# A nanobody against Immunity protein 50: matching charge, polarity and a small greasy patch

The target is Immunity protein 50 from Eubacteriales, and the binder is a nanobody. The site poses a mixed chemical problem. A small hydrophobic patch on a helix lies close to acidic, basic and amide side chains, and the exposed backbone of a strand runs nearby. A binder has to bury greasy surface without stranding the polar groups around it, and it has to answer each charge with its opposite. Every structure here is modelled, and every ranking is a prediction computed from the modelled interface, not a measurement.

Target sequence: MFEGIDNAVVIKNIFGDKNVFEKAELINVNWQMIDSRIELSILVHDEPTKVPKKWGVFESVYVRLEFYGLNYLRIDVKEDKPRIEKFTMQSNSDKYCCKISMSDEQEIQCTFEVARIQNIKPFVDKQ

Starting nanobody: QVQLVESGGGLVQAGGSLRLSCAASGRVDTIVAMGWFRQAQGKEREFVATIFLSGGTTYYTNSVKGRFTISRDDATNTVYLQMNSLKPEDTAIYYCAAAPYLGYEDYNEAENYDYWGQGTQVTVSS

Modelled complex:
């Protein structure tokens, strides 16, 4: 499921083999054009099976997924905090492609050289 | 459930070299990063170097950049710290550490490492 994502074992350690991006919320997209990089901030609402003791009390898990060496990027987003419906990664002999399908026909599609779980931390939404 | 066994510490003259080793056993498939911290007498434990096992990305504290190199041997689950151009201020107990829950922004804080070795003394004489 997370083949081709650097540091993805951290997701397995916390959630097991769950498809954690399904039904997750996309809460930030940051395109760093000079660096050919895109950052996706995702809130995972699935119940973790194991967590670090230092996390304490939390509501969801913040994950920052980053793509490096972008060759192609398409973003079609209509509303804030869309829910991810399908997350797919494919590799050809020399490139990786990610397609993220979200509610109301929203999508993000990119090709890249490296994908990485850059950050993971507990999240509490203070209202 | 990860065990870490360090070796390679000792006494060395300034300008010399030393190589530390840390062998990991147990549930090594859960480790995302391994690194080294050090603690000089009377001081707090400080970050030295870390390597992320998935992509081989390395980080170093500024005072050791260019002198120390962290590397790994996947076949033996062993991480090395090659220490060159040693200085008296490098004298410390060096601890190997391993983390199952580490992101690339939290690598320099000891509290983010769950498993620790017993430490090995490195003494650099002038």
């Amino acid at each position: 499921m997370f083949e081709g994502i650097d540091n993805a074992v951290v997701i397995k350690n916390i959630f097991g083999d769950k498809n954690v991006f399904e039904k997750a919320e996309l809460i930030n997209v940051n395109w760093q054009m000079i660096d050919s990089r895109i950052e996706l901030s995702i809130l995972v609402h699935d119940e973790p099976t194991k967590v670090p003791k230092k996390w304490g009390v939390f509501e969801s898990v913040y994950v920052r997924l980053e793509f490096y060496g972008l060759n192609y990027l398409r973003i079609d987003v209509k509303e804030d905090k869309p829910r991810i419906e399908k997350f797919t990664m494919q590799s050809n002999s020399d490139k990786y492609c990610c397609k993220i399908s979200m509610s109301d026909e929203q999508e993000i599609q990119c090709t890249f050289e490296v994908a990485r779980i850059q950050n993971i931390k507990p999240f509490v939404d203070k209202q | 459930q990860v065990q870490l066994v360090e070796s390679g510490g000792g006494l060395v003259q300034a300008g010399g070299s030393l190589r530390l080793s840390c062998a990991a056993s147990g549930r090594v498939d859960t480790i995302v990063a391994m690194g080294w911290f050090r603690q000089a007498q009377g001081k707090e434990r400080e970050f030295v170097a870390t390597i992320f096992l998935s992509g081989g990305t390395t980080y170093y504290t500024n005072s050791v950049k260019g002198r120390f190199t962290i590397s790994r041997d996947d076949a033996t689950n062993t991480v090395y710290l090659q220490m060159n151009s040693l200085k008296p201020e490098d004298t410390a107990i060096y601890y190997c550490a391993a983390a199952p829950y580490l992101g690339y922004e939290d690598y320099n804080e000891a509290e983010n490492y769950d498993y620790w070795g017993q430490g090995t003394q490195v003494t650099v004489s002038s």

Binder residues are numbered sequentially along the chain, not by an antibody scheme. In the starting model, CDR1 covers the target's Val9 and Val10, CDR2 reaches Asp6 and Asn7, and the long CDR3 spans the ground from Asn13 and Lys54 to Arg64 and the strand around Gln118.

## Arg64 and the valine patch

The first mutant carries E105Q in CDR3, and it ranks far lower than the starting design, which remains the current lead. Glu105 forms a salt bridge with the target's Arg64 and a hydrogen bond to Asn119. Glutamine is close in size but neutral, so the likely cost is the lost charge pairing with Arg64. The mutant's own contacts cannot be read, because the model does not place it reliably.

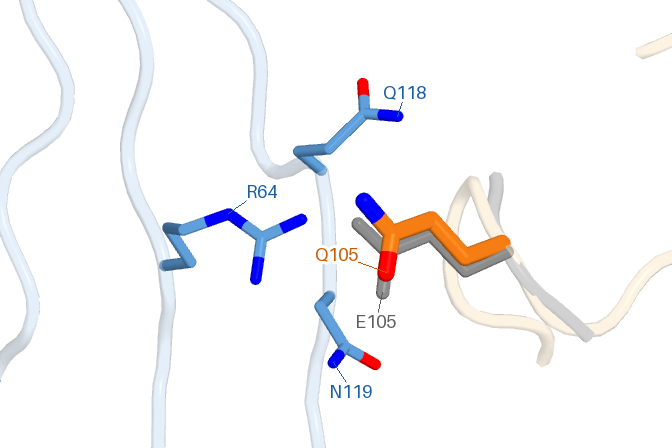
E105Q laid onto the earlier design's pose, with the old side chain in gray, the new one in orange and the target's Arg64, Gln118 and Asn119 in blue. Throughout, dashed lines are the polar contacts of just the one model drawn; the text goes by what most predictions agree on, which may be fewer bonds.

V32I, in CDR1, ranks lower, and the lead is unchanged. Val32 sits against the target's Val9 and Val10, a fully hydrophobic contact. Isoleucine keeps that character and adds one carbon, so a tight fit is a plausible reason for the predicted loss. The modelled pose is too uncertain to show what the larger side chain touches.

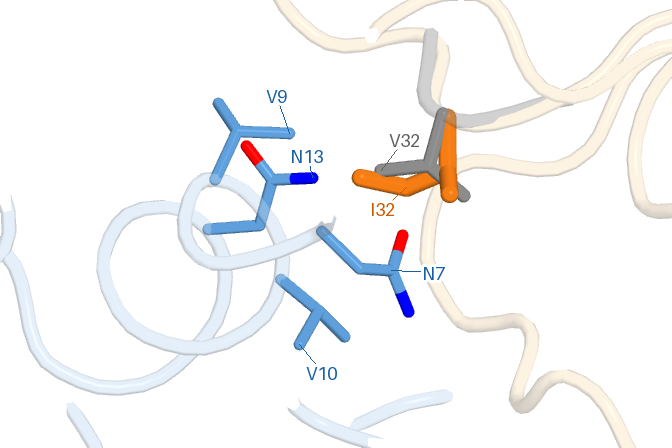
V32I beside the target's Asn7, Val9, Val10 and Asn13.

## Asp6 and the edge of CDR1

With S54V in CDR2, predicted affinity decreases sharply, and the mutation is not kept. The Ser54 side chain hydrogen-bonds to the target's Asp6 and to the backbone of Asn7. Valine is similar in size but cannot form either bond, which probably leaves polar groups on the target poorly satisfied. No trustworthy placement emerges for the mutant, so any replacement contacts remain unknown.

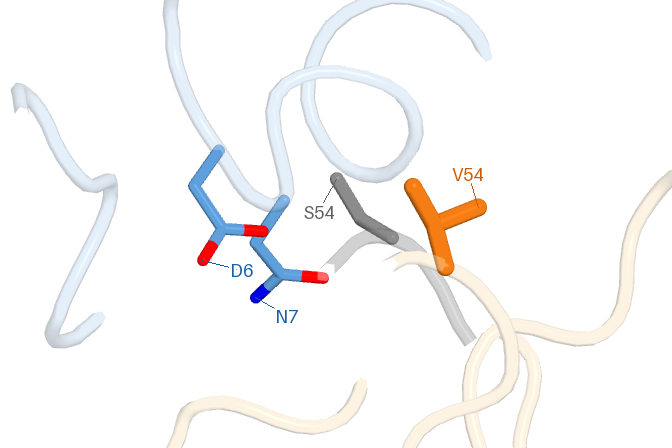
S54V beside the target's Asp6 and Asn7.

I31D, back in CDR1, also brings a large predicted loss, and the lead stands. Ile31 makes no steady contact with the target, although it lies near Val9. Aspartate replaces a greasy side chain with a negative charge at the margin of a hydrophobic patch, which may be unfavorable there. This is a tentative reading, since the old residue has no firm contact to lose and the new pose is unclear.

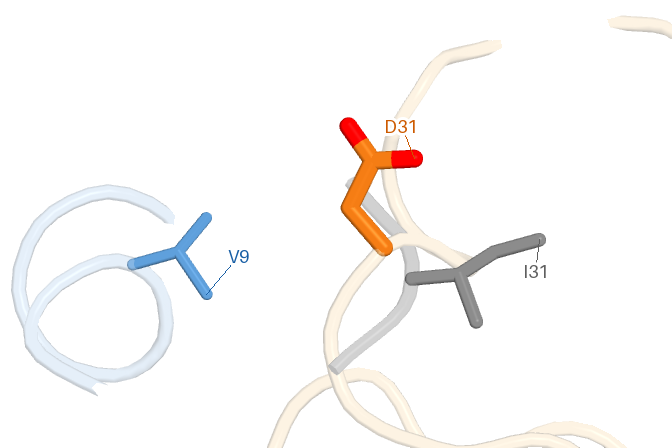
I31D near the target's Val9.

## Lys54 and Asn13

E111A, near the end of CDR3, leaves the ranking about where it was, and the lead keeps its glutamate. Glu111 only grazes the target's Lys54, and so does the alanine that replaces it. A side chain with so little contact probably contributes little, even though its charge is opposite to that of the lysine.

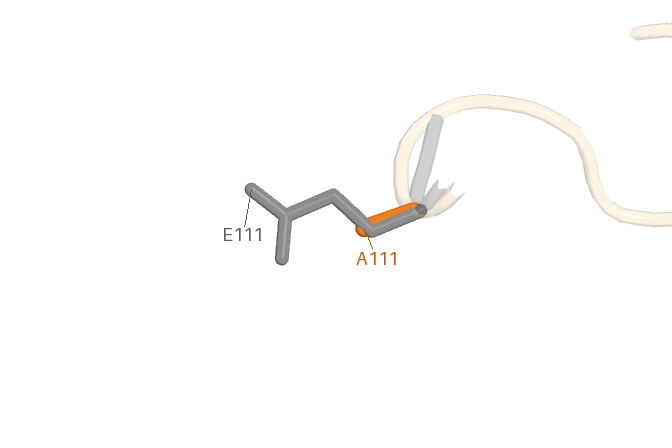
E111A, with no target residue close enough to be drawn.

P100V, at the start of the CDR3 contact region, ranks higher and becomes the current lead. The backbone of residue 100 hydrogen-bonds to the target's Asn13 before the mutation and after it. The listed contacts therefore do not explain the predicted gain. They show only that valine is compatible with this backbone bond.

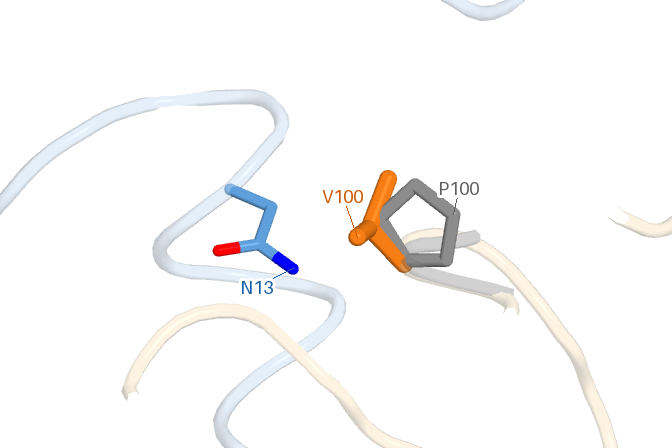
P100V beside the target's Asn13.

## The valine pair and Asp6

V32Y, tested on the valine-100 lead, ranks far lower and is dropped. Val32 still covers the target's Val9 and Val10 in the lead. Tyrosine brings a much larger ring and a hydroxyl to a place filled by a small aliphatic side chain, so crowding is the likely problem. How the ring would settle is not clear from the model.

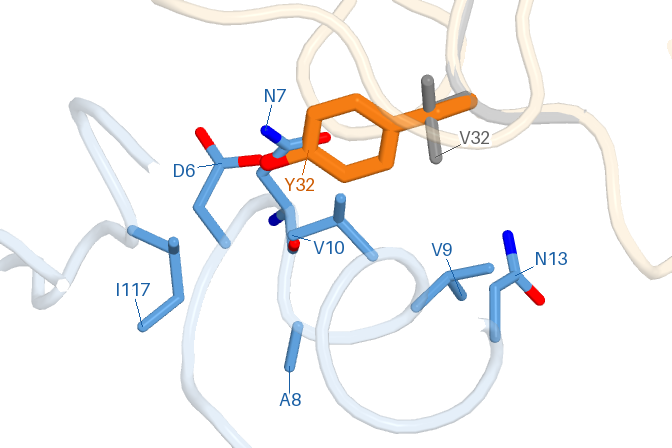
V32Y laid onto the earlier design's pose, with the target's Asp6, Asn7, Ala8, Val9, Val10, Asn13 and Ile117.

Y104F, in CDR3, brings essentially no change in predicted affinity, and the lead keeps tyrosine. Tyr104 hydrogen-bonds to the target's Asp6, lies against Asn7, Arg116 and Gln118, and pairs backbone to backbone with Gln118. Phenylalanine loses only the bond to Asp6. The shared aromatic ring and backbone pairing seem to matter more here than the hydroxyl.

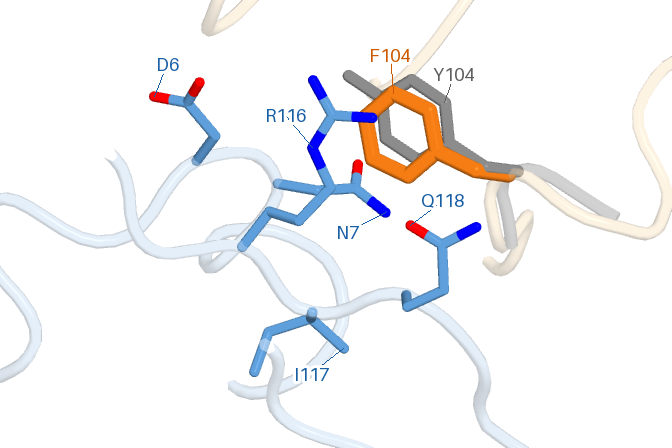
Y104F beside the target's Asp6, Asn7, Arg116, Ile117 and Gln118.

## From Asn13 to Arg64

T30V, in CDR1, ranks level with the lead and is not carried forward. Residue 30 uses its backbone to hydrogen-bond to the target's Asn13, and valine preserves that bond. The model also loses the hydrogen bond between the binder's Tyr104 and the target's Asp6, with no visible penalty. The threonine hydroxyl therefore appears dispensable in this setting.

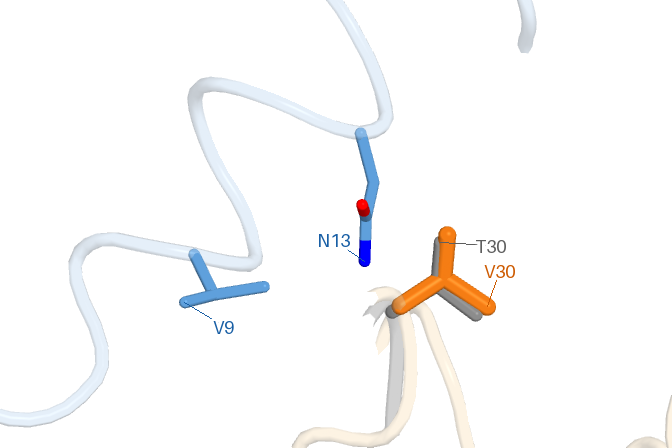
T30V beside the target's Val9 and Asn13.

E105D, in CDR3, ranks higher and joins valine 100 in the current lead. In the previous lead, Glu105 forms a salt bridge with the target's Arg64. Aspartate keeps that bridge, adds a hydrogen bond and a backbone-to-backbone bond with Gln118, and lies against Asn119. Nearby, Tyr104 of the binder also gains contact with Asp6. A shorter acid that retains its charge while gaining these contacts is a reasonable explanation for the predicted improvement.

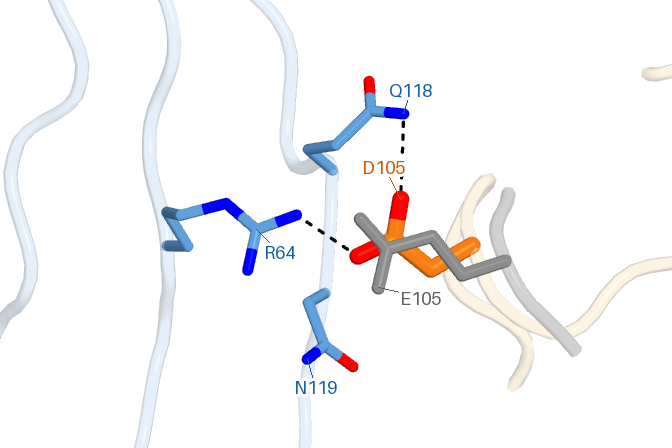
E105D beside the target's Arg64, Gln118 and Asn119.

## Asn7 and the Val9–Val10 surface

F52N, in CDR2, ranks lower, so Phe52 stays. The phenylalanine only skims the target's Asn7, while asparagine lightly touches both Asp6 and Asn7. Those contacts do not account for the predicted loss. Asparagine does give up a large hydrophobic ring, but whether that is the cause remains open.

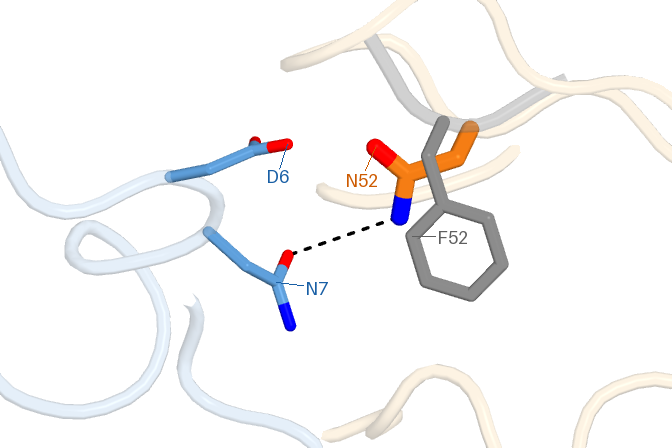
F52N beside the target's Asp6 and Asn7.

V32Y returns, now on the lead with both valine 100 and aspartate 105, and it again ranks far lower. The lead is unchanged. Val32 is still packed against the target's Val9 and Val10, and the tyrosine again lacks a dependable modelled position. The improved CDR3 does not make the larger side chain acceptable, which is consistent with a size limit at this position.

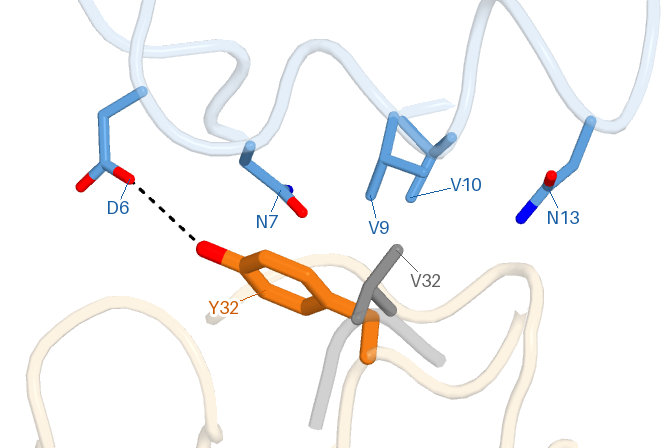
V32Y beside the target's Asp6, Asn7, Val9, Val10 and Asn13.

## The strand edge and the Ile14 surface

G103H, in CDR3, causes a large drop in predicted affinity and is discarded. Gly103 lies lightly along the target from Asn7 to the strand residues Ile117 through Ile120. Histidine gains packing on Asn119 and Ile120 and a hydrogen bond to the backbone of Ile120, and the binder's Asp105 gains a bond to Asn119. In exchange, Ser54 and Tyr104 both lose their hydrogen bonds to Asp6. The bulk of histidine probably disturbs its neighbors more than its new contacts repay.

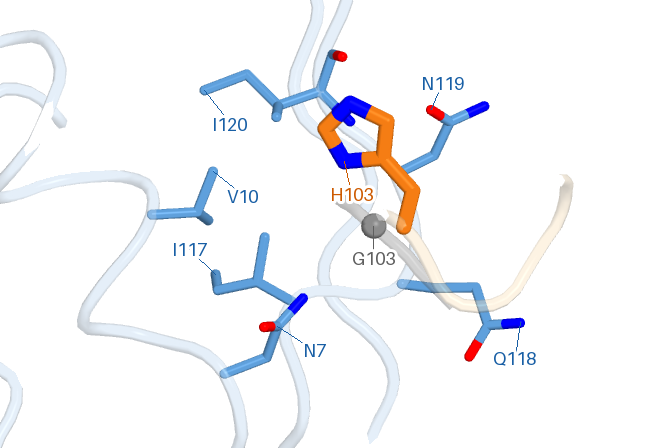
G103H beside the target's Asn7, Val10, Ile117, Gln118, Asn119 and Ile120.

Y101L, also in CDR3, ranks far lower, and the tyrosine is retained. Tyr101 packs on the target's Asn13, Ile14, Val51 and Pro52. Leucine shifts toward Val10, Trp55 and Ile120 while keeping Ile14 and Pro52, but contact with Asn13 and Val51 disappears. Asp105 also loses its backbone pairing with Gln118. Leucine is hydrophobic but has no aromatic ring, so it may be a poor substitute on this mixed surface.

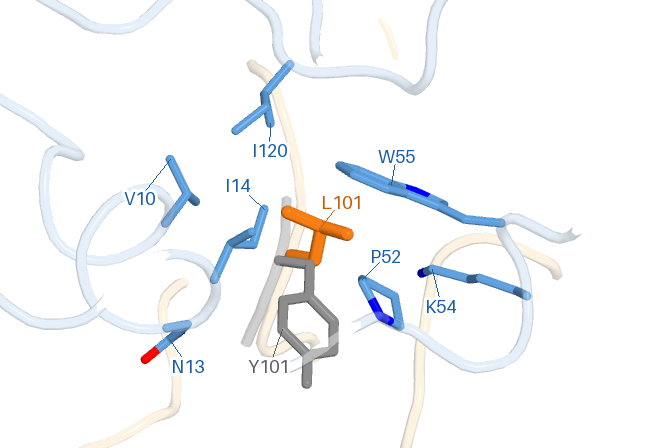
Y101L beside the target's Val10, Asn13, Ile14, Pro52, Lys54, Trp55 and Ile120.

## CDR2 beside Asp6

G55S, in CDR2, ranks higher and is carried forward with P100V and E105D. Gly55 makes a backbone hydrogen bond to the target's Asp6. With serine, that bond is no longer seen, and the residue makes only slight contact with Asp6 and Arg116. The contacts would not predict a gain, so its origin is unresolved.

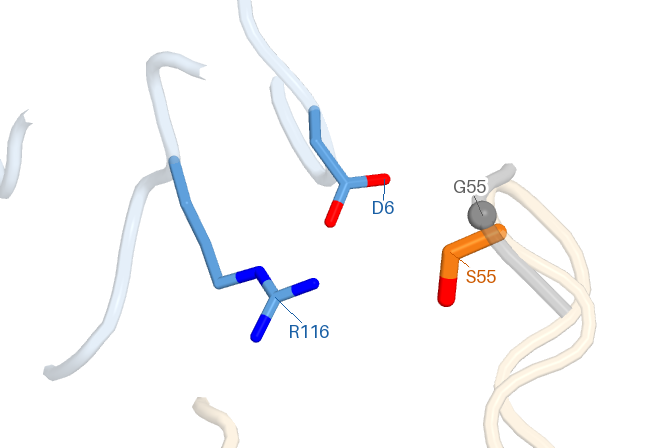
G55S beside the target's Asp6 and Arg116.

## The assembled interface

The G55S mutant is the overall best, combining P100V/E105D/G55S, and it ranks far higher than the starting nanobody.

Final nanobody: QVQLVESGGGLVQAGGSLRLSCAASGRVDTIVAMGWFRQAQGKEREFVATIFLSSGTTYYTNSVKGRFTISRDDATNTVYLQMNSLKPEDTAIYYCAAAVYLGYDDYNEAENYDYWGQGTQVTVSS

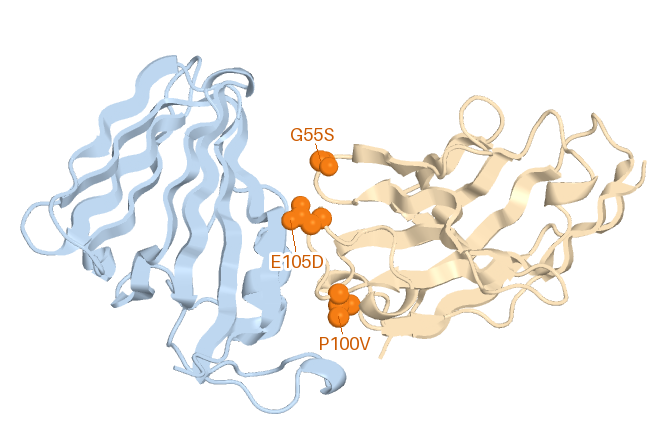
The whole final complex, with the target in pale blue, the binder in pale orange and the side chains that differ from the start shown as orange spheres.

## What this target wants from a binder

The predictions favor an acid at position 105 to pair with the target's Arg64. Aspartate ranks above glutamate, while neutral glutamine is strongly disfavored. At position 32 they favor a small aliphatic side chain against Val9 and Val10, since isoleucine ranks lower and tyrosine far lower on both backgrounds.

Position 54 calls for a small polar side chain that can bond to Asp6 and the Asn7 backbone; valine fails there. Position 101 favors tyrosine over leucine on the surface formed by Asn13, Ile14, Val51 and Pro52. Position 104 needs less precision: an aromatic ring is retained in both versions tested, and the hydroxyl looks optional.

Glycine is the safer choice at 103, where histidine is costly, and a negative charge at 31 is best avoided. Phenylalanine is preferred to asparagine at 52, though the contacts do not say why. Positions 30 and 111 tolerate the changes tried. Valine at 100 and serine at 55 are both favored, but their benefits are observations from the model without a clear contact-based cause.